Engineer: The target is a bacterial cytotoxin: MHPSLKRKVKASLKMILSDIYSGKALMDEFSGLRSFRVSSFRIIYIIKEPEHIELVALGPREHIYKETFRILQKGEGRSSGEREQAG

The starting antibody Fv, numbered sequentially along each chain, is: VH: EVQLVESGGGLVQPGGSLRLSCAASGFSINEAAMHWVRQAPGKGLEWVASISVLTGYRSYADSVKGRFTISADTSKNTAYLQMNSLRAEDTAVYYCARRDPDNPSDDYGATALAYWGQGTLVTVSS VL: DIQMTQSPSSLSASVGDRVTITCRASQSISYYVAWYQQKPGKAPKLLIYSADNLQSGVPSRFSGSRSGTDFTLTISSLQPEDFATYYCQQDQPGSFPLTFGQGTKVEIK

Predicted complex (target, then binder):
């Protein structure tokens, strides 16, 4: 990752921690997730009780939603924890 | 073609339990949020619960929180609504529904609730 | 919670009439309103999404519009098959509960 982008991402994470609702709410299959814009990149995160966040994915806008789907699908297939729905 | 088929409705006494199923075909249920919407006889539509299988997100109407549980089984491509501590006011036709992902406006939203099942009747009576 | 106040609760109209149904949101919801048609014994059918977008397969006599928090469904020339109850719904991303208007029953005379 380019150093200037790395600094922007770090600053954006601080902004999200100061207001966990600052990202846009996603819908449909991504319900429960939020997307925060960092130039052409997106930070995908979820709010956990009590008011903590969990980072799900980070990447360029044009690929982030396919990558988020792949990450969550892999976690669903391999996980025995809180995201596994069948089993 | 997208199809949703509800089942599991019936007559149950107050305080009883019932599990509704929503069998999906034409898509994988991890590709959508699944919604339950109910309609009491002669009344309007009331949202009950939603699940995103992909994210694990669940949400419930205040009227059913603590009594109803929405879940899904991807191996059966089926969503469920477990209804416990049933009350007379839970009497309704229960629909499952999902959005159409083909949204020409290019927000990664979908349309609104474009696909609905036929509904299954739940009657809570002594 | 966002309330959707729908009016009128019922109306009677003749084939060919222009019919207008209104919903008001209790707060700003941008354009995130859907309209559904429901016939007796059947599931709701999506007509309009995002306030003014016609769902695929819905006749062009149906249209939607927005003015602030006031939303309108219009049937430009009522047909016999348009006997139904119509519902609006707020559909804002991340805004739960999903809330419906109380419905408008359209009867043909």
């Amino acid at each position: 990752m380019h150093p200037s982008l790395k600094r922007k991402v770090k600053a954006s994470l601080k902004m999200i921690l100061s207001d966990i609702y600052s990202g846009k709410a996603l819908m449909d299959e991504f319900s429960g997730l939020r997307s925060f814009r960092v130039s052409s990149f997106r930070i995908i995160y979820i709010i956990k009780e009590p008011e903590h966040i969990e980072l799900v994915a980070l990447g360029p806008r044009e690929h982030i939603y396919k990558e988020t789907f792949r990450i969550l699908q892999k976690g669903e297939g391999r996980s025995s924890g809180e995201r596994e729905q069948a089993g | 073609e997208v199809q949703l088929v509800e089942s599991g409705g019936g007559l149950v006494q107050p305080g009883g339990s019932l599990r509704l199923s929503c069998a999906a075909s034409g898509f994988s249920i991890n590709e959508a949020a699944m919604h339950w919407v109910r309609q009491a006889p002669g009344k309007g539509l009331e949202w009950v619960a939603s699940i995103s299988v992909l994210t694990g997100y669940r949400s419930y109407a205040d009227s059913v929180k603590g009594r109803f549980t929405i879940s899904a089984d991807t191996s059966k491509n089926t969503a469920y609504l477990q209804m416990n501590s049933l009350r007379a006011e839970d009497t309704a036709v229960y629909y499952c529904a999902r959005r159409d992902p083909d949204n020409p406006s290019d927000d990664y939203g979908a349309t609104a609730l474009a696909y609905w099942g036929q509904g299954t009747l739940v009657t809570v009576s002594s | 919670d966002i309330q959707m106040t729908q009016s009128p609760s019922s109306l009677s109209a003749s084939v060919g009439d222009r019919v207008t149904i209104t919903c008001r949101a209790s707060q700003s919801i941008s354009y995130y309103v859907a309209w559904y048609q429901q016939k007796p014994g059947k599931a709701p059918k999506l007509l309009i999404y995002s306030a003014d977008n016609l769902q695929s397969g819905v006749p062009s006599r149906f249209s939607g519009s927005r003015s602030g928090t006031d939303f309108t469904l219009t049937i430009s020339s009522l047909q016999p098959e348009d006997f139904a109850t119509y519902y609006c719904q707020q559909d804002q991303p991340g805004s739960f509960p999903l809330t419906f208007g109380q419905g408008t029953k359209v009867e043909i005379k």

Analyst: Every complex discussed here is a computed model, and every binding outcome is a prediction rather than a measurement.

Engineer: Does predicted binding increase, decrease or stay unchanged with heavy-chain S52Q and G109T?

Analyst: It decreases sharply, so the starting design remains the incumbent. S52, in CDR-H2, hydrogen-bonds to the backbone of target E29, while G109, in CDR-H3, only grazes target M27. The variant yields no reliable pose. Glutamine may be too long for serine's place, but the two replacements cannot be separated here.

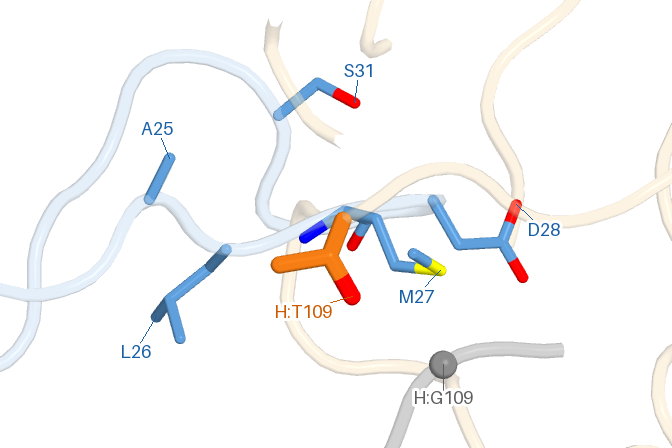
Heavy-chain G109T is laid onto the earlier pose near target M27 and D28, with the old residue gray, the new one orange and the target's residues blue. Only one of the repeated predictions is pictured each time, with dashes for its possible hydrogen bonds; the text counts only contacts that most of the models share.

Engineer: Is heavy-chain Y108E deleterious?

Analyst: No, it is predicted to be advantageous and becomes the incumbent. This CDR-H3 tyrosine rested against target L26 and Y65. Glutamate instead forms a salt bridge with target R61, and heavy-chain S105 gains contact with target F30. An acid able to reach a basic patch seems more useful here than the ring.

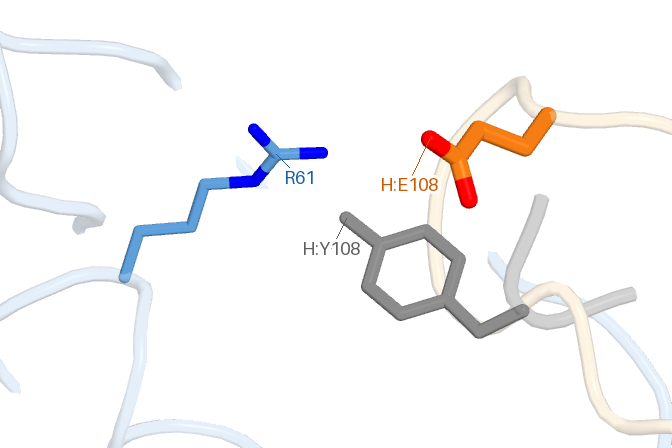
Heavy-chain Y108E is shown with target R61, the old binder laid onto the new pose.

Engineer: Do heavy-chain N103R, D107Y and A110P weaken the hold on the target?

Analyst: No, the modelled hold becomes firmer, and all three CDR-H3 replacements carry forward. N103 had no consistent partner, whereas arginine pairs with the acidic target residues D28 and E29. Position 107 trades contact with target K24 for a tyrosine that lies against target E29, F30 and Y65 and hydrogen-bonds to E29. Proline settles more closely on target M27 than alanine did. Heavy-chain E108 picks up K24, while S105 lets go of F30. Any of the three could contribute.

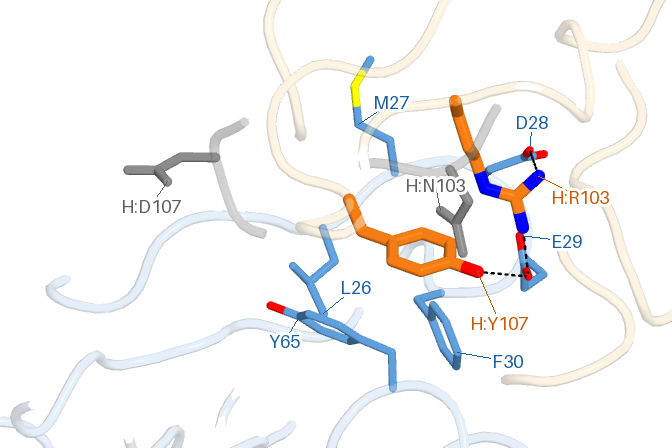
Heavy-chain D107Y and N103R are shown with target D28, E29, F30 and Y65, the old binder laid onto the new pose.

Engineer: How is binding affected by heavy-chain N30L with light-chain Y31N?

Analyst: Positively, in the prediction, making this variant the incumbent. In CDR-H1, leucine only brushes target E29, F69 and Q73, much as asparagine did. Light-chain position 31, in CDR-L1, has no lasting target contact either way. The contacts do not explain the gain.

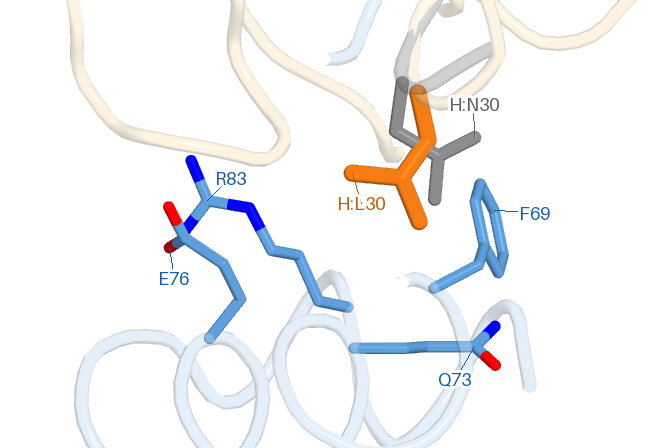
Heavy-chain N30L is shown with target F69, Q73 and E76.

Engineer: Do heavy-chain V53A and P110A, with light-chain S95N, help or hurt?

Analyst: Neither, by prediction, so the incumbent stays. Before and after, heavy-chain position 53 just skims target E76 and position 110 skims target M27, while light-chain position 95 has no stable partner. These look like peripheral sites. The incumbent's salt bridge between heavy-chain R98 and target D28 disappears without evident cost.

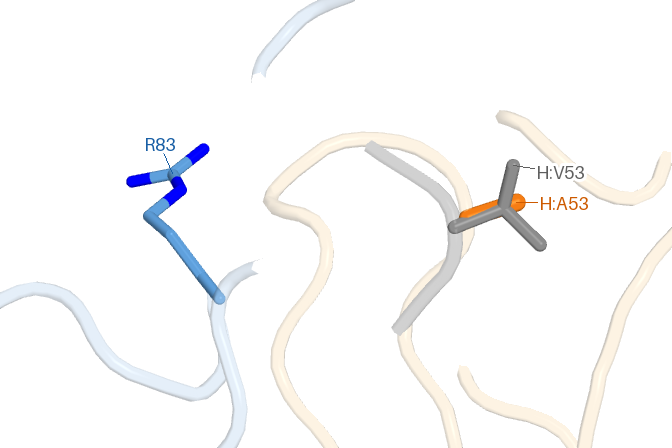
Heavy-chain V53A is shown with target R83.

Engineer: How would you classify the effect of heavy-chain A32R?

Analyst: Predicted binding decreases, and the replacement is dropped. This CDR-H1 alanine hardly reached target D28 and E29, and arginine forms salt bridges with both. However, heavy-chain R98 loses its bridge to D28, and heavy-chain R103 stops packing against it. The newcomer probably competes for acids that already have partners, crowding them with bulk and positive charge.

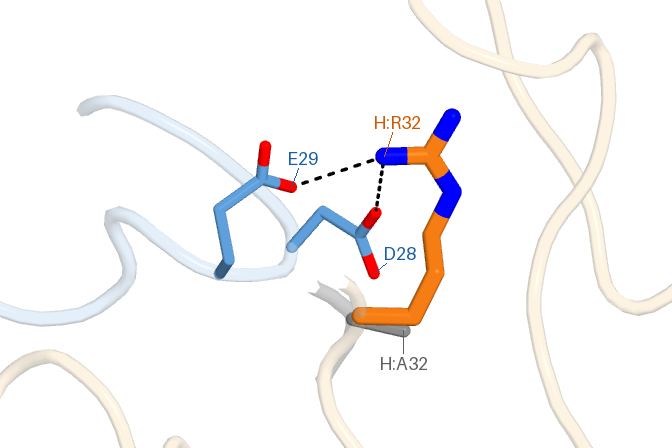
Heavy-chain A32R is shown with target D28 and E29.

Engineer: Are heavy-chain L30M and Y107W detrimental?

Analyst: Yes, they are predicted to be, and the incumbent stands. Methionine makes fuller contact with target Q73 than leucine did. Y107 leans mainly on target Y65 in the incumbent, while tryptophan also covers target E29 and F30 and hydrogen-bonds to E29. The heavy-chain R98 bridge to target D28 goes, but it also went in a neutral variant. The contacts leave the decline unexplained.

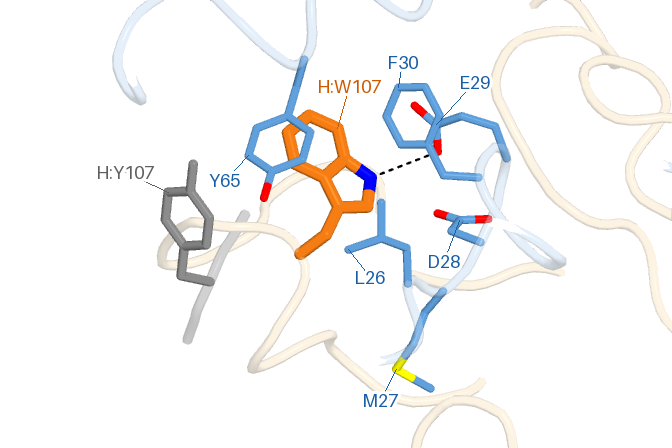
Heavy-chain Y107W is shown with target E29, F30 and Y65, the old binder laid onto the new pose.

Engineer: Do heavy-chain Y57Q and light-chain G94T loosen the grip?

Analyst: No, the computed grip is about the same, so neither is kept. In CDR-H2, glutamine lies against target S31 and G32 just as tyrosine did, suggesting that a ring is optional there. In CDR-L3, threonine turns glycine's faint contact with target A25 into packing, with no net benefit for the pair.

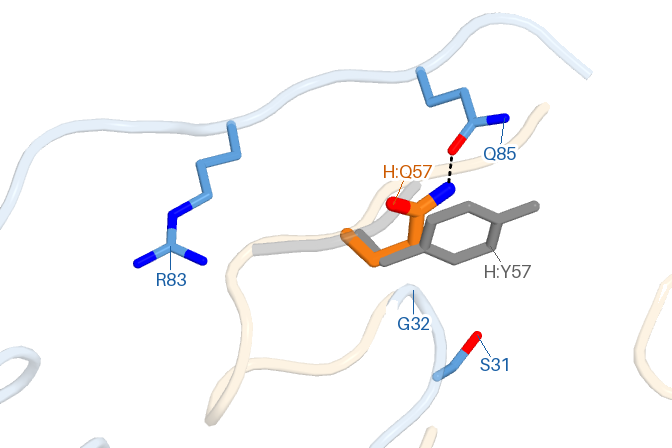
Heavy-chain Y57Q is shown with target S31 and G32.

Engineer: What happens to binding with heavy-chain L30F and S52P plus light-chain D91I?

Analyst: It is predicted to suffer badly, and the incumbent stays. Phenylalanine presses on target F69 and Q73, which leucine only brushed, and light-chain position 91 still just grazes target M27. Proline sits against target E29 and S31 but lacks the hydroxyl to keep serine's bond to the E29 backbone.

The pose shifts. Heavy-chain R98 and R99 find new salt bridges in the target's acidic loop, but heavy-chain A33 loses its backbone hydrogen bond to target D28, and heavy-chain L54 and Y57 slip off target E29 and S31, respectively. Proline is a plausible cause, though it is not isolated.

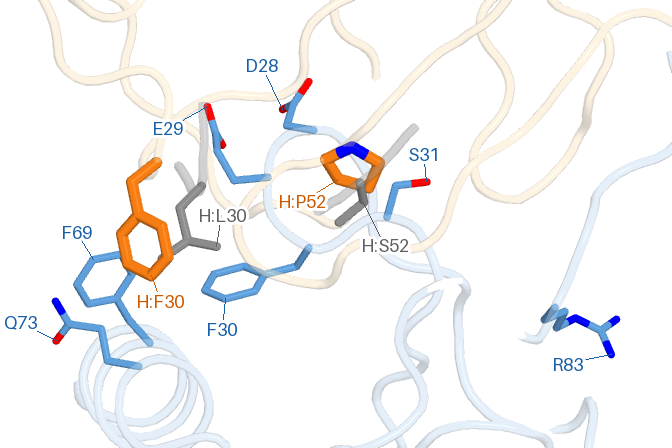
Heavy-chain L30F and S52P are shown with target E29, S31, F69 and Q73.

Engineer: Do heavy-chain R103K and Y107L help or hurt?

Analyst: They hurt in the model and are discarded. Lysine keeps the charge but loses arginine's salt bridges to target D28 and E29. Leucine retains contact with target Y65 and adds F30, though it offers neither a ring nor a hydroxyl. Heavy-chain R98 also parts from target D28, and R99 from target M27. Either replacement could be responsible.

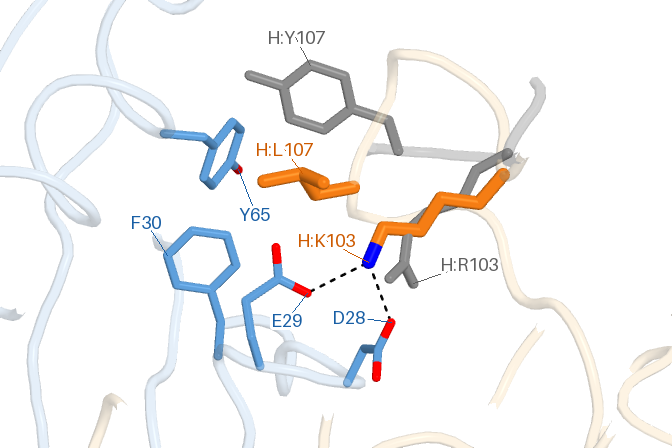
Heavy-chain Y107L and R103K are shown with target D28, E29, F30 and Y65, the old binder laid onto the new pose.

Engineer: Is binding increased, decreased or unchanged by heavy-chain S52V alone?

Analyst: Greatly decreased, by prediction, so serine stays. Valine cannot donate the side-chain hydrogen bond to the backbone of target E29, and no dependable pose emerges. Glutamine, proline and valine have each appeared here in a much poorer variant, and this one isolates the position. It seems to need a small polar group that fits close against the target loop.

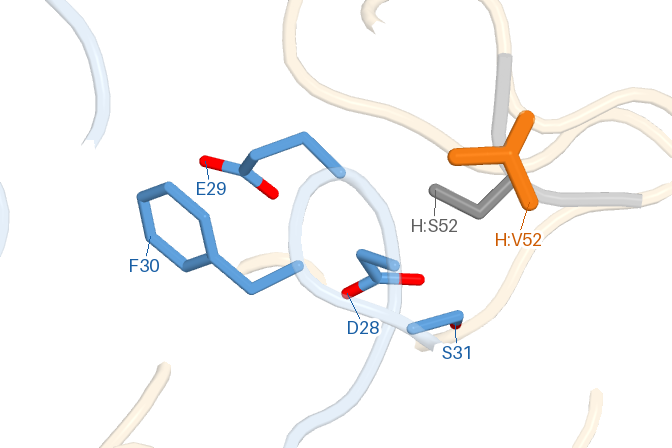
Heavy-chain S52V is shown with target D28, E29, F30 and S31.

Engineer: Is heavy-chain R103V deleterious?

Analyst: No, it is predicted to be neutral, and the incumbent keeps arginine. Valine gives up the salt bridges to target D28 and E29, while heavy-chain E108 gains one with target R37. Either that compensates or the arginine contributes little. This hints that Y107L was the costlier partner of R103K, although lysine was never tried alone.

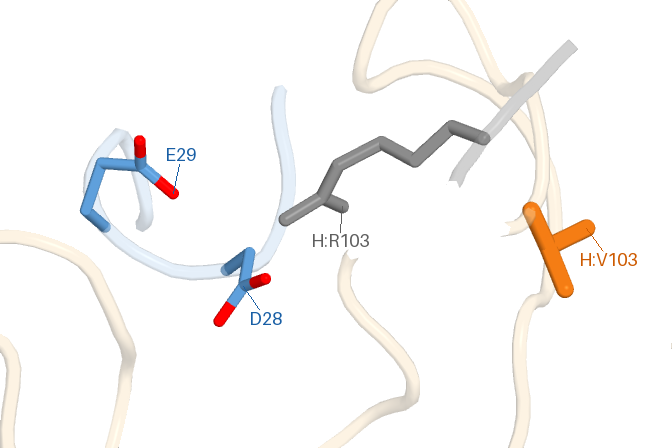
Heavy-chain R103V is shown with target D28 and E29.

Engineer: Do heavy-chain L54F, D106G and Y107E reduce the hold?

Analyst: Yes, the predicted hold is greatly reduced, and none is retained. L54, in CDR-H2, nestled among target E29, F30, F69 and L72. D106 lightly touched target Y65, and Y107 rested on it. The variant has no trustworthy pose, so I can only infer causes. Phenylalanine may overfill the leucine's site, glycine may loosen CDR-H3, and glutamate may be repelled by the target's acidic loop.

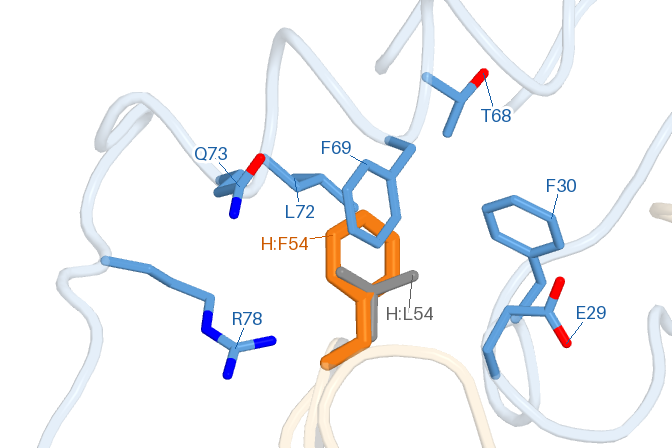
Heavy-chain L54F is shown with target E29, F30, F69 and L72.

Engineer: How does light-chain P93V affect binding?

Analyst: It doesn't appreciably, in the model, so proline remains. Both side chains sit against target A25 and M27. This CDR-L3 position appears to accept either compact nonpolar residue, without depending on proline's rigidity.

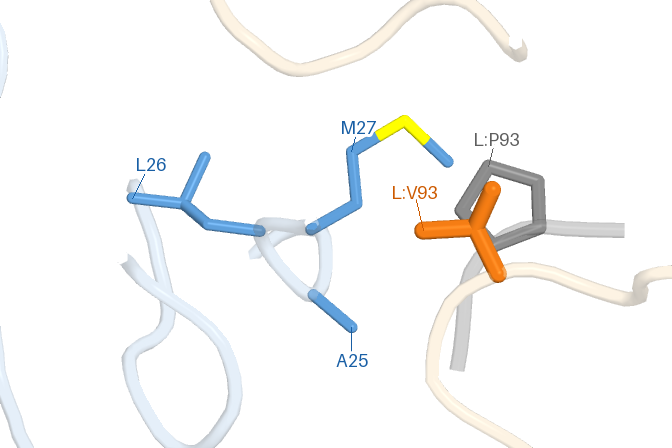
Light-chain P93V is shown with target A25, L26 and M27.

Engineer: Do heavy-chain G109D and light-chain G94P help or hurt?

Analyst: They are predicted to help, giving a new incumbent. Aspartate just reaches target M27, where glycine had no consistent contact, and proline packs against target A25, which glycine only skimmed. Elsewhere, heavy-chain D106 gains a salt bridge to target R61 and a hydrogen bond to target Y65, and heavy-chain Y107 reaches target D28. Heavy-chain R99 loses target M27, and R103 loses its bridge to target E29.

Threonine at light-chain 94 also packed on A25 in a neutral variant, so that contact alone may not explain the gain. Replacing the flexible glycines may instead steady the loops in a favorable shape.

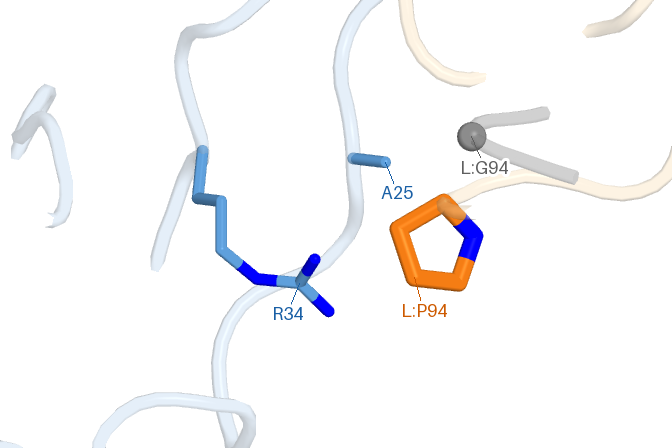
Light-chain G94P is shown with target A25 and R34.

Engineer: How do you classify heavy-chain L30I with Y107N?

Analyst: Predicted binding decreases, so the incumbent holds. L30 now rests on target F69 and E76, which isoleucine only grazes. Y107 now spans target L26, D28, E29, F30 and Y65, with a hydrogen bond to E29 and a backbone-to-backbone one with target M27. Asparagine keeps only Y65. Heavy-chain E108 gains a hydrogen bond to Y65 as D106 loses its own, and heavy-chain E31 and S52 lose packing on target F69 and E29, respectively. Losing the broad ring probably matters, though L30I may share the cost.

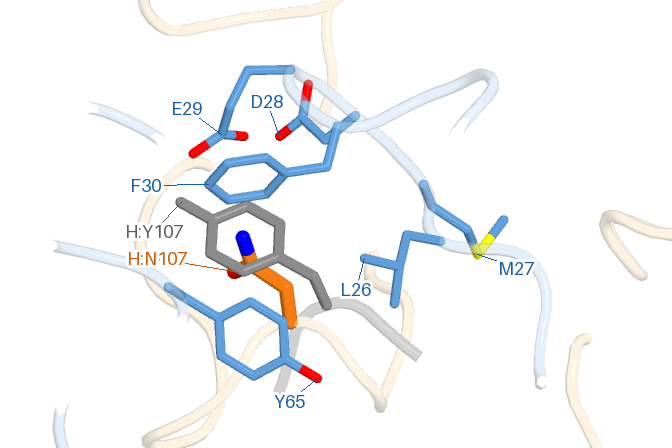
Heavy-chain Y107N is shown with target L26, M27, D28, E29, F30 and Y65.

Engineer: Which design is best overall?

Analyst: The incumbent, with heavy-chain N30L, N103R, D107Y, Y108E, G109D and A110P, and light-chain Y31N and G94P. It is predicted to bind far better than the start, through a confidently modelled interface. Its sequence is: VH: EVQLVESGGGLVQPGGSLRLSCAASGFSILEAAMHWVRQAPGKGLEWVASISVLTGYRSYADSVKGRFTISADTSKNTAYLQMNSLRAEDTAVYYCARRDPDRPSDYEDPTALAYWGQGTLVTVSS VL: DIQMTQSPSSLSASVGDRVTITCRASQSISNYVAWYQQKPGKAPKLLIYSADNLQSGVPSRFSGSRSGTDFTLTISSLQPEDFATYYCQQDQPPSFPLTFGQGTKVEIK

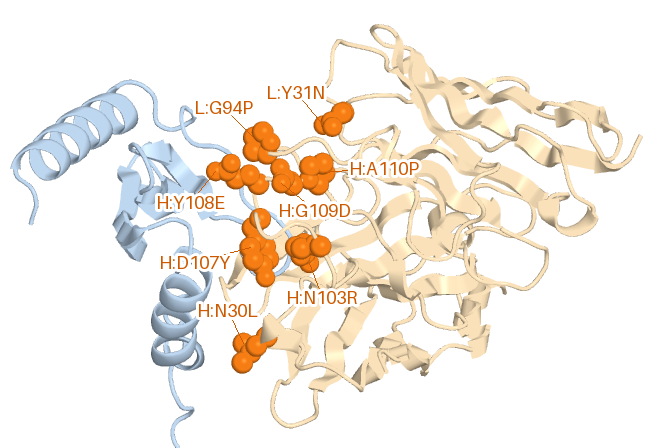
The final complex is shown with the target pale blue, the binder pale orange and the side chains that differ from the start as orange spheres.

Engineer: What does this target want from a binder?

Analyst: The predictions favor a close fit along the target loop from K24 to G32. Heavy-chain S52 is the clearest requirement, a small hydroxyl bonded to the target's E29 backbone. Heavy-chain A33 and T55 add hydrogen bonds to target D28 and S31, and heavy-chain L54 supplies aliphatic packing against target F30, F69 and L72. Tyrosine looks best suited to heavy-chain 107 and leucine to heavy-chain 30, though their alternatives all came with other replacements.

Acids at heavy-chain 106 and 108 suit the basic patch at target R37 and R61. Heavy-chain R98, R99 and R103 attend target D28, though R103 appears dispensable. Compact nonpolar residues at light-chain 93 and 94 cover target M27 and A25.

The models argue against replacing heavy-chain S52, crowding in another arginine at heavy-chain 32, or giving up the tyrosine at heavy-chain 107. Extra contacts can accompany weaker predicted binding, especially when they displace existing ones.